Designing a minibinder against a bacterial HPr domain

The surface covered by this binder is mostly helical, with a loop and some strand residues alongside, and it mixes hydrophobic side chains with polar and charged ones. It belongs to the HPr domain of the multiphosphoryl transfer protein from Rhodobacter capsulatus.

Target sequence: AQGIDVVVTGAHGLHARPATTLVDLAKGFAAEIRIRNGAKVANGKSLISLLNLGAAQGAALRISAEGADATAALAAIAAAFEAGLEDEE

Starting binder, 92 residues: SLKRRAKLFKKLRKLVKEAKKLAKKVVKKLEKLPPEKAIFMGMNRADAKKFIKKFIDEFEDYVKNKDDRDVPVENQIKLVENFIKEAKKYLQ

Predicted complex (target, then binder):
């Protein structure tokens, strides 16, 4: 499975707004998307799963994707994290 | 234990019903306010409506079709309780 490392930059972590942005993006791909925060793993296409991840500002997340469009999914997600997941502090 | 988990899950089911009722009211309020004041949980009208729909839909599905015996129900309760708190605050 392919993977990338990203960092949560918003002051309030991966809360309602950035989590919704990430879910919307992830659902656009066929690949399975998993997001790891230490020992916790979330389904990237589930809002509830992401909120339970408890990712605070500065959290280093490992994102993995498996499927035909995994490379495209990871590239898009990396770009979204670089752009701050549309989170307005 | 199985009995404790069943009690917590019954509580979660009740909370999701309450959250859905409040969510409908929040959406109505968001639709009435001018854009600069239609802010819920730090989100503008469009983003708030997206979040609310996904949040409620996923929790309704979770309580209907739950198949995960090891997921801490307490965490799910906390998420829904926080939503209810924010919704009540917004609606006052």
């Amino acid at each position: 499975a392919q993977g990338i490392d990203v960092v949560v930059t918003g002051a309030h972590g991966l809360h309602a707004r950035p989590a919704t942005t990430l879910v919307d993006l992830a659902k656009g791909f066929a690949a399975e998307i998993r997001i790891r925060n230490g020992a916790k793993v979330a389904n990237g296409k589930s809002l509830i799963s992401l909120l339970n991840l408890g990712a605070a500002q500065g959290a280093a997340l490992r994102i993995s994707a498996e499927g035909a469009d995994a490379t495209a999914a990871l590239a898009a997600i990396a770009a979204a994290f670089e752009a701050g997941l549309e989170d307005e502090e | 234990s199985l009995k404790r988990r069943a009690k917590l899950f019954k509580k979660l089911r009740k909370l999701v019903k309450e959250a859905k009722k409040l969510a409908k009211k929040v959406v109505k309020k968001l639709e009435k306010l001018p854009p600069e004041k239609a802010i819920f949980m730090g989100m503008n009208r469009a983003d708030a409506k997206k979040f609310i729909k996904k949040f409620i839909d996923e929790f309704e599905d979770y309580v209907k079709n739950k198949d995960d015996r090891d997921v801490p129900v307490e965490n799910q309760i906390k998420l829904v309780e926080n939503f209810i708190k924010e919704a009540k605050k917004y609606l006052q």

All structures and binding effects described here come from computation, not experiment. Each round makes one or more replacements in the parent, meaning the best binder so far.

Round 1 makes E58I in the binder's second helix. Glu58 lies against target Ser46, Leu47 and Ile48, hydrogen bonding to the serine and to the backbone of the other two. The replacement is predicted to diminish binding sharply, and the parent stays. The variant cannot be placed reliably on the target. A likely reason is that isoleucine has no side-chain oxygen to accept hydrogen bonds from this stretch of backbone.

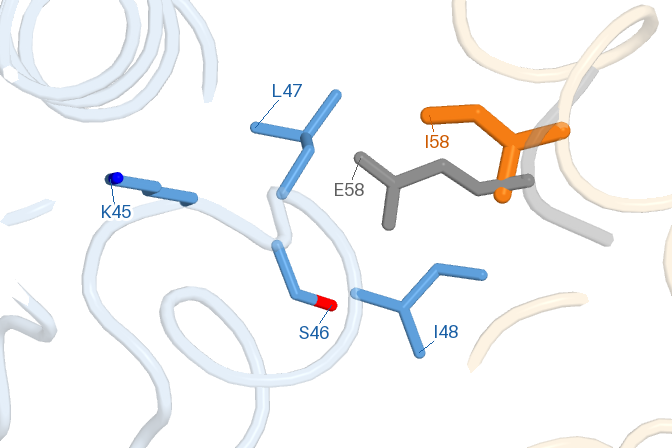
E58I beside target Ser46, Leu47 and Ile48, with the old side chain gray, the new one orange and target residues blue. Throughout, dashed lines are the polar contacts of just the one model drawn; a bond that most other predictions lack is treated as absent in the text.

Round 2 tries K54I in the same helix. Lys54 rests on target Thr20 and Val23 and forms a salt bridge with Asp24, while sitting near the positive Lys27. This is predicted to boost binding, and the variant becomes the parent. Ile54 meets target Leu47, and binder Lys50 settles against target Thr20 and Asp24. Hydrophobic contact and relief from charge repulsion probably outweigh the lost salt bridge.

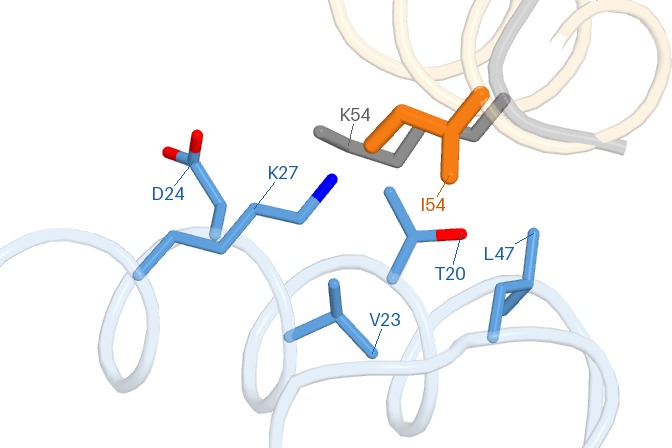
K54I among target Thr20, Val23, Asp24, Lys27 and Leu47.

Round 3 combines E58D/F59M/L79I. Glu58 bonds to the target segment around Ser46, Phe59 touches target Ile48, and Leu79, in the third helix, touches target Leu51. The prediction is a boost to binding, so all three are carried forward. Asp58 keeps the bond to the backbone of target Leu47 and forms a salt bridge with Lys27. Met59 stays on target Ile48, while Ile79 spans Ile48, Leu51 and Asn52. Binder Phe55 and Tyr62 also reach Ile48, and the tyrosine bonds to target Ser46. Fuller enclosure of Ile48 may explain the gain, though no single replacement can be credited.

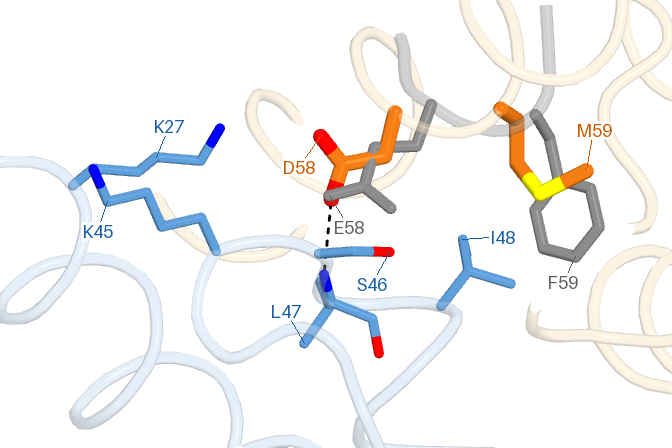
E58D and F59M near target Lys27, Ser46, Leu47 and Ile48.

Round 4 makes M43E/I54E/I79M. Met43, in a binder loop, covers target Ala16 and Arg17, Ile54 touches target Leu47, and Ile79 meets target Ile48, Leu51 and Asn52. Binding is predicted to diminish greatly, and the set is dropped. No dependable model of the complex emerges. Placing charges at two packing positions is a plausible cause, but the three effects cannot be separated.

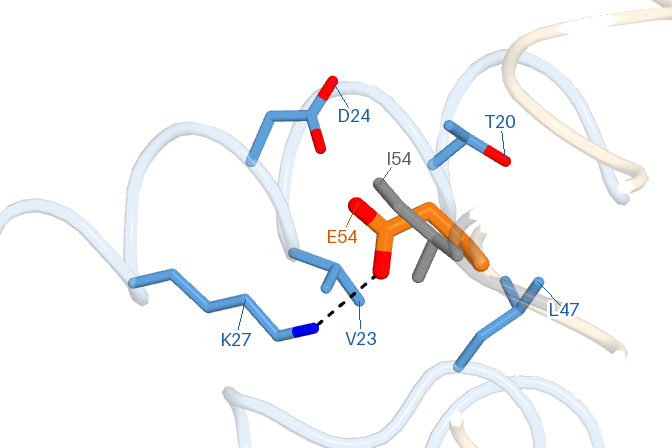
I54E with target Thr20, Val23, Asp24, Lys27 and Leu47.

Round 5 brings D58E/D70E/P72D. Asp58 pairs with target Lys27 and bonds to the Leu47 backbone. In the binder loop before the third helix, Asp70 hydrogen bonds to target Ser49 and Pro72 grazes target Asn52. Together the replacements are predicted to diminish binding severely, and none is kept. Glu58 recovers its original bonds, but Glu70 has no lasting contact, Asp72 remains peripheral, and binder Tyr62 leaves target Ser46 and Ile48. Losing a rigid proline and the Ser49 bond may unsettle the loop.

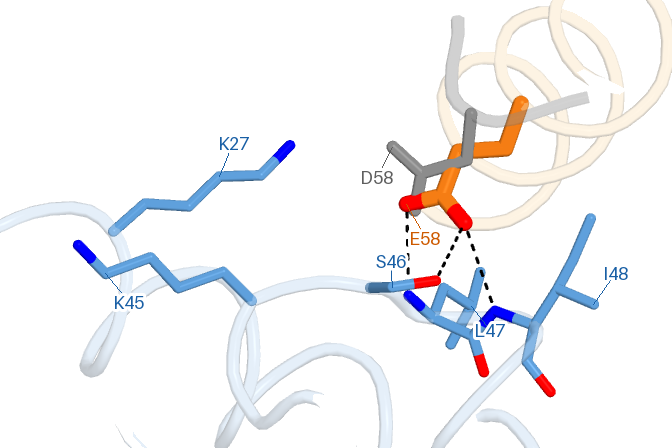
D58E near target Lys27, Ser46, Leu47 and Ile48.

Round 6 tests M59Y/V71I. Met59 touches target Ile48, and the loop residue Val71 nestles against target Ile48, Ser49 and Asn52. The pair is predicted to diminish binding markedly, so the parent stands. Both new side chains reach Ile48, but Ile71 misses Ser49. Binder Phe55 comes off Ile48, and contacts with target Ala16 and Thr20 are lost, although others form. The added bulk around Ile48 may shift how the binder sits.

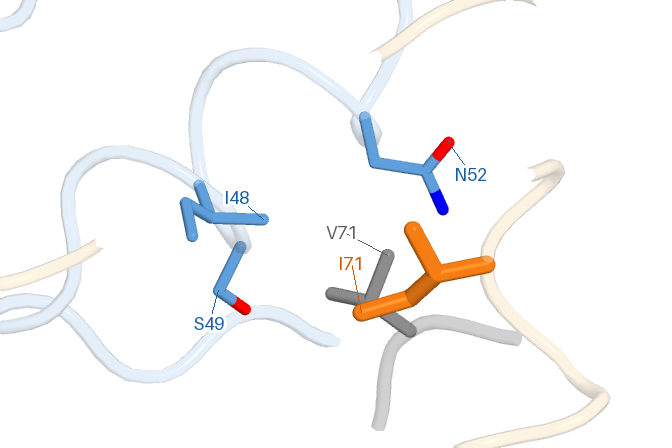
V71I against target Ile48, Ser49 and Asn52.

Round 7 makes D70Q alone, replacing the aspartate bonded to target Ser49. Predicted binding diminishes steeply, and Asp70 stays. Gln70 still bonds to Ser49, so the local contact does not explain the result. Elsewhere, binder Phe55 leaves target Ile48, Asp58 loses its salt bridge, and Tyr62 loses its bond to target Ser46, suggesting an indirect effect in this parent.

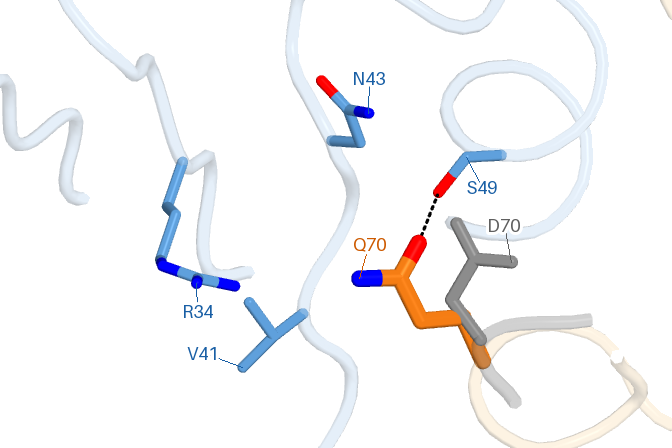
D70Q near target Arg34, Val41, Asn43 and Ser49.

Round 8 introduces Y62R/K66G. Tyr62, in the second helix, bonds to target Ser46 and touches Ile48, while Lys66, in the following binder loop, has no stable target contact. The pair is predicted to boost binding slightly and enters the parent. Arg62 keeps the tyrosine's contacts, and Gly66 makes none that persist. Binder Asp58 trades its salt bridge for hydrogen bonds to target Ser46 and the Ile48 backbone. This fuller bonding may account for the small gain.

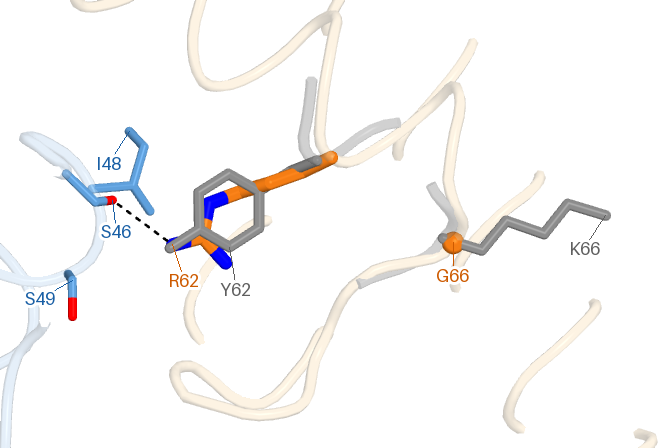
Y62R and K66G with target Ser46, Ile48 and Ser49.

Round 9 tries D58T. Asp58 now bonds to target Ser46 and the backbone of Leu47 and Ile48. The replacement is predicted to diminish binding heavily and is discarded. Thr58 touches Ile48 but makes none of those bonds. Its short, neutral side chain apparently cannot stand in for a carboxylate, which suits the exposed backbone NH groups at the start of a target helix.

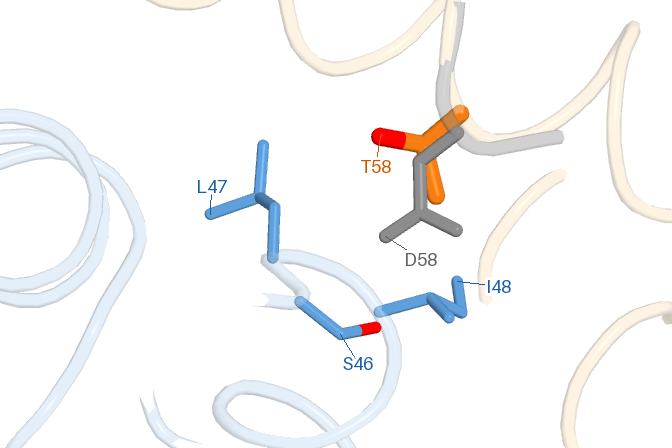
D58T beside target Ser46, Leu47 and Ile48.

Round 10 makes D58E/M59F/R62K. All three old residues touch target Ile48, and Asp58 and Arg62 also bond to target Ser46. Predicted binding is essentially unchanged, and the parent remains. Glu58 supplies the same hydrogen bonds as aspartate, and Phe59 and Lys62 still meet Ile48, although the lysine lacks the Ser46 bond. The essential chemistry seems to be preserved.

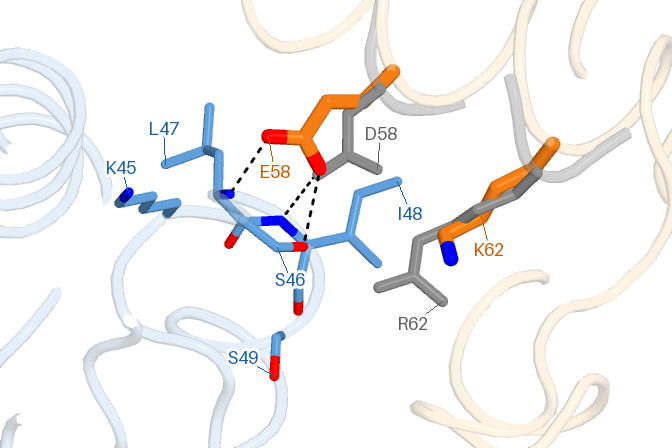
D58E and R62K along target Lys45 through Ser49.

Round 11 tests D58E/R62S, again replacing the binder residues that share target Ser46 and Ile48. This is predicted to diminish binding slightly, and it is not kept. Glu58 maintains the hydrogen bonds, but Ser62 has no consistent contact. Serine is probably too short to help cover Ile48.

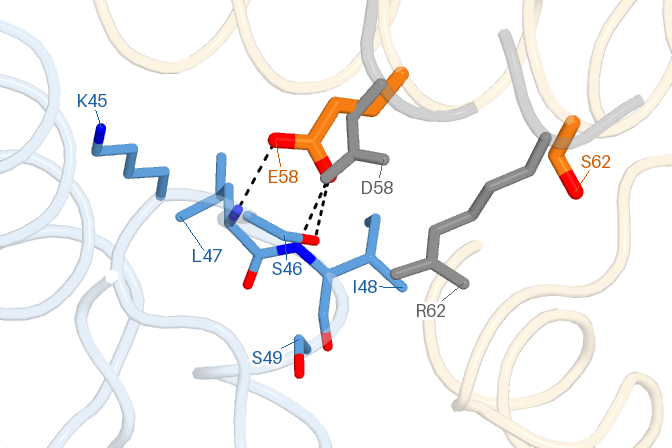
D58E and R62S along target Lys45 through Ser49.

Round 12 combines M43V/F51W/F55Y. Met43 covers target Ala16 and Arg17. From the second helix, Phe51 lies on target Ala16, Thr20 and Leu47, and Phe55 on target Leu47, Ile48 and Leu51. The set is predicted to diminish binding greatly, leaving the parent in place. Val43 no longer reaches Ala16, Trp51 loses Leu47, and Tyr55 keeps its partners. Poorer shape matching or a hydroxyl in hydrophobic surroundings could be responsible.

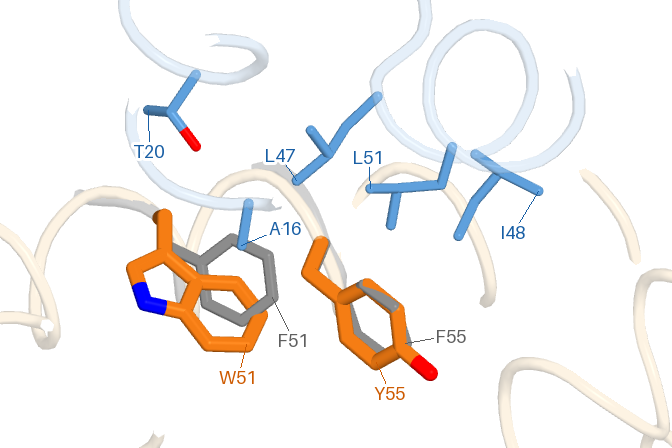
F51W and F55Y over target Ala16, Thr20, Leu47, Ile48 and Leu51.

Round 13 makes M41I/M43Y/N75Q. The loop residue Met41 brushes target Ala16, Met43 rests on target Ala16 and Arg17, and Asn75, in the third helix, hydrogen bonds to target Asn52. Binding is predicted to diminish sharply, and the set is dropped. Tyr43 adds a bond to the Arg17 backbone, but Ile41 is out of steady contact and Gln75 only skims Asn52. Binder Phe55 and Ile79 both leave target Leu51, and uncovering that leucine may cost more than the new contacts return.

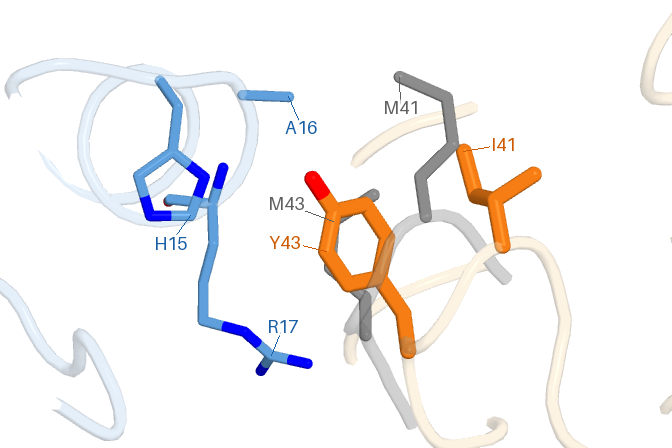
M41I and M43Y near target His15, Ala16 and Arg17.

Round 14 tries M59Y/N75D. Met59 touches target Ile48, and Asn75 bonds to target Asn52. Predicted binding holds about level, and the parent is retained. Tyr59 stays on Ile48, while Asp75 barely reaches Asn52. That hydrogen bond appears dispensable. Tolerance of Tyr59 also casts suspicion on V71I in round 6, although the parent differed then.

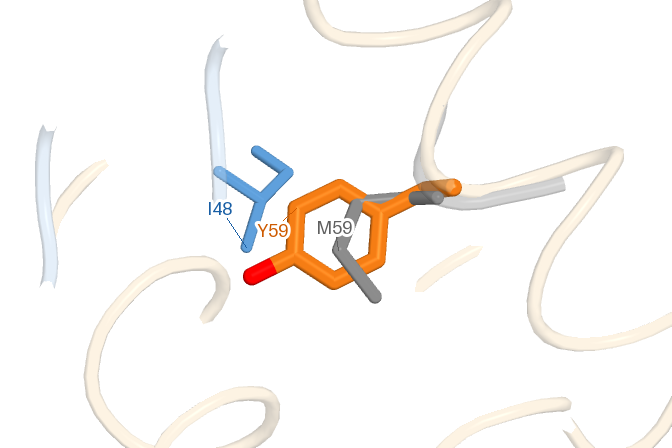
M59Y against target Ile48.

Round 15 repeats D70Q in the current parent, where Asp70 still bonds to target Ser49. The replacement is predicted to leave binding about the same and is not adopted. Gln70 makes only glancing contact with target Val41, Asn43, Ser49 and Asn52. Unlike in round 7, binder positions 55, 58 and 62 keep their contacts, so Y62R/K66G may have made the interface less sensitive to this loop replacement.

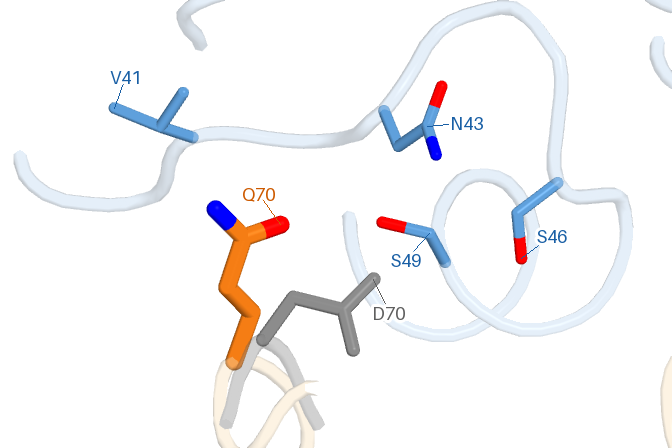
D70Q near target Val41, Asn43, Ser46 and Ser49.

Round 16 makes D58F, replacing the aspartate bonded to target Ser46 and the backbone of Leu47 and Ile48. It is predicted to diminish binding severely, and Asp58 stays. Phe58 leans on Ser46 and Ile48 without hydrogen bonding, and binder Arg62 loses both of those residues. As with isoleucine and threonine, the missing carboxylate is the likely cause.

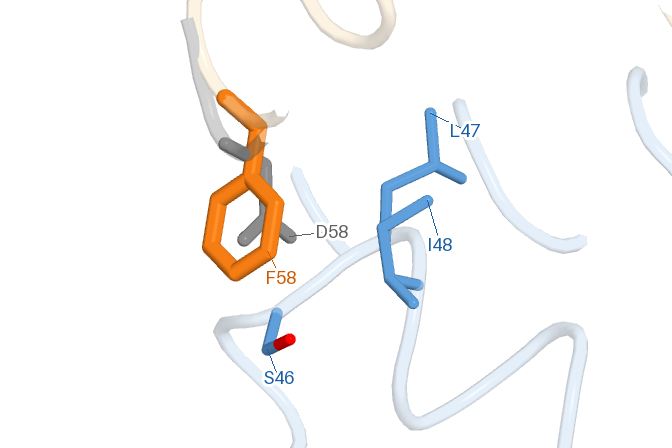
D58F beside target Ser46, Leu47 and Ile48.

Round 17 combines L2S/D58E/Q76L. Leu2, in the first helix, has no regular target contact, Asp58 bonds to the target segment around Ser46, and Gln76, in the third helix, grazes target Ile48. No appreciable change in binding is predicted, and the parent stands. Glu58 keeps the hydrogen bonds, while Ser2 and Leu76 engage the target as little as their predecessors, which probably explains the even result.

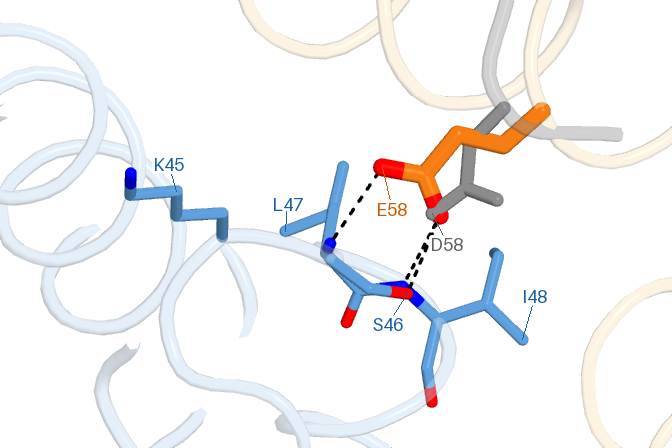
D58E beside target Lys45, Ser46, Leu47 and Ile48.

The best design overall is the parent from round 8, carrying K54I/E58D/F59M/Y62R/K66G/L79I. Together these replacements are predicted to boost binding greatly over the starting design, and the interface is modelled with confidence.

Final sequence: SLKRRAKLFKKLRKLVKEAKKLAKKVVKKLEKLPPEKAIFMGMNRADAKKFIKIFIDDMEDRVKNGDDRDVPVENQIKIVENFIKEAKKYLQ

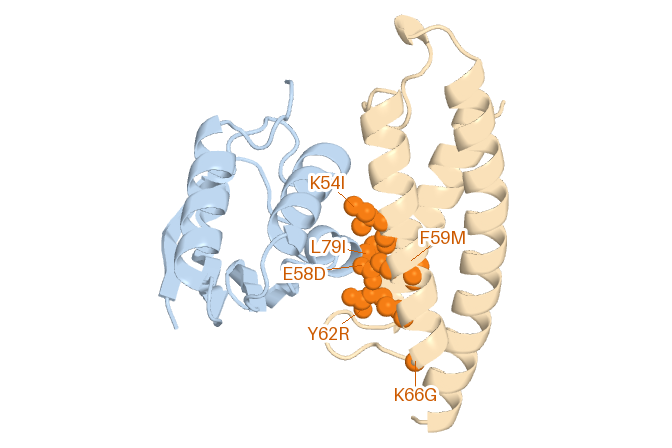
The final complex, with the target pale blue, the binder pale orange and side chains that differ from the start shown as orange spheres.

Against this target, the predictions most clearly favor a carboxylate at binder position 58, facing target Ser46 and the backbone of Leu47 and Ile48. Aspartate or glutamate can serve, whereas isoleucine, threonine and phenylalanine are each strongly disfavored. Around that anchor they favor hydrophobic cover for target Leu47, Ile48 and Leu51, supplied by binder Phe51, Ile54, Phe55, Val71 and Ile79, with Met43 extending it to target Ala16 and Arg17. Binder position 59 can accommodate methionine or an aromatic ring, and position 62 does best with a side chain long enough to reach target Ile48, such as arginine.

The predictions argue against lysine at binder position 54, near target Lys27. They also counsel caution with acidic residues at binder positions 43 and 54, larger rings at 51 and 55, and changes to the loop from 70 to 72, although most of that evidence comes from combined replacements. The outlying hydrogen bonds to target Ser49 and Asn52 each appear expendable in the final design, so the predicted priority is to keep the acidic anchor bonded and the hydrophobic patch beside it covered.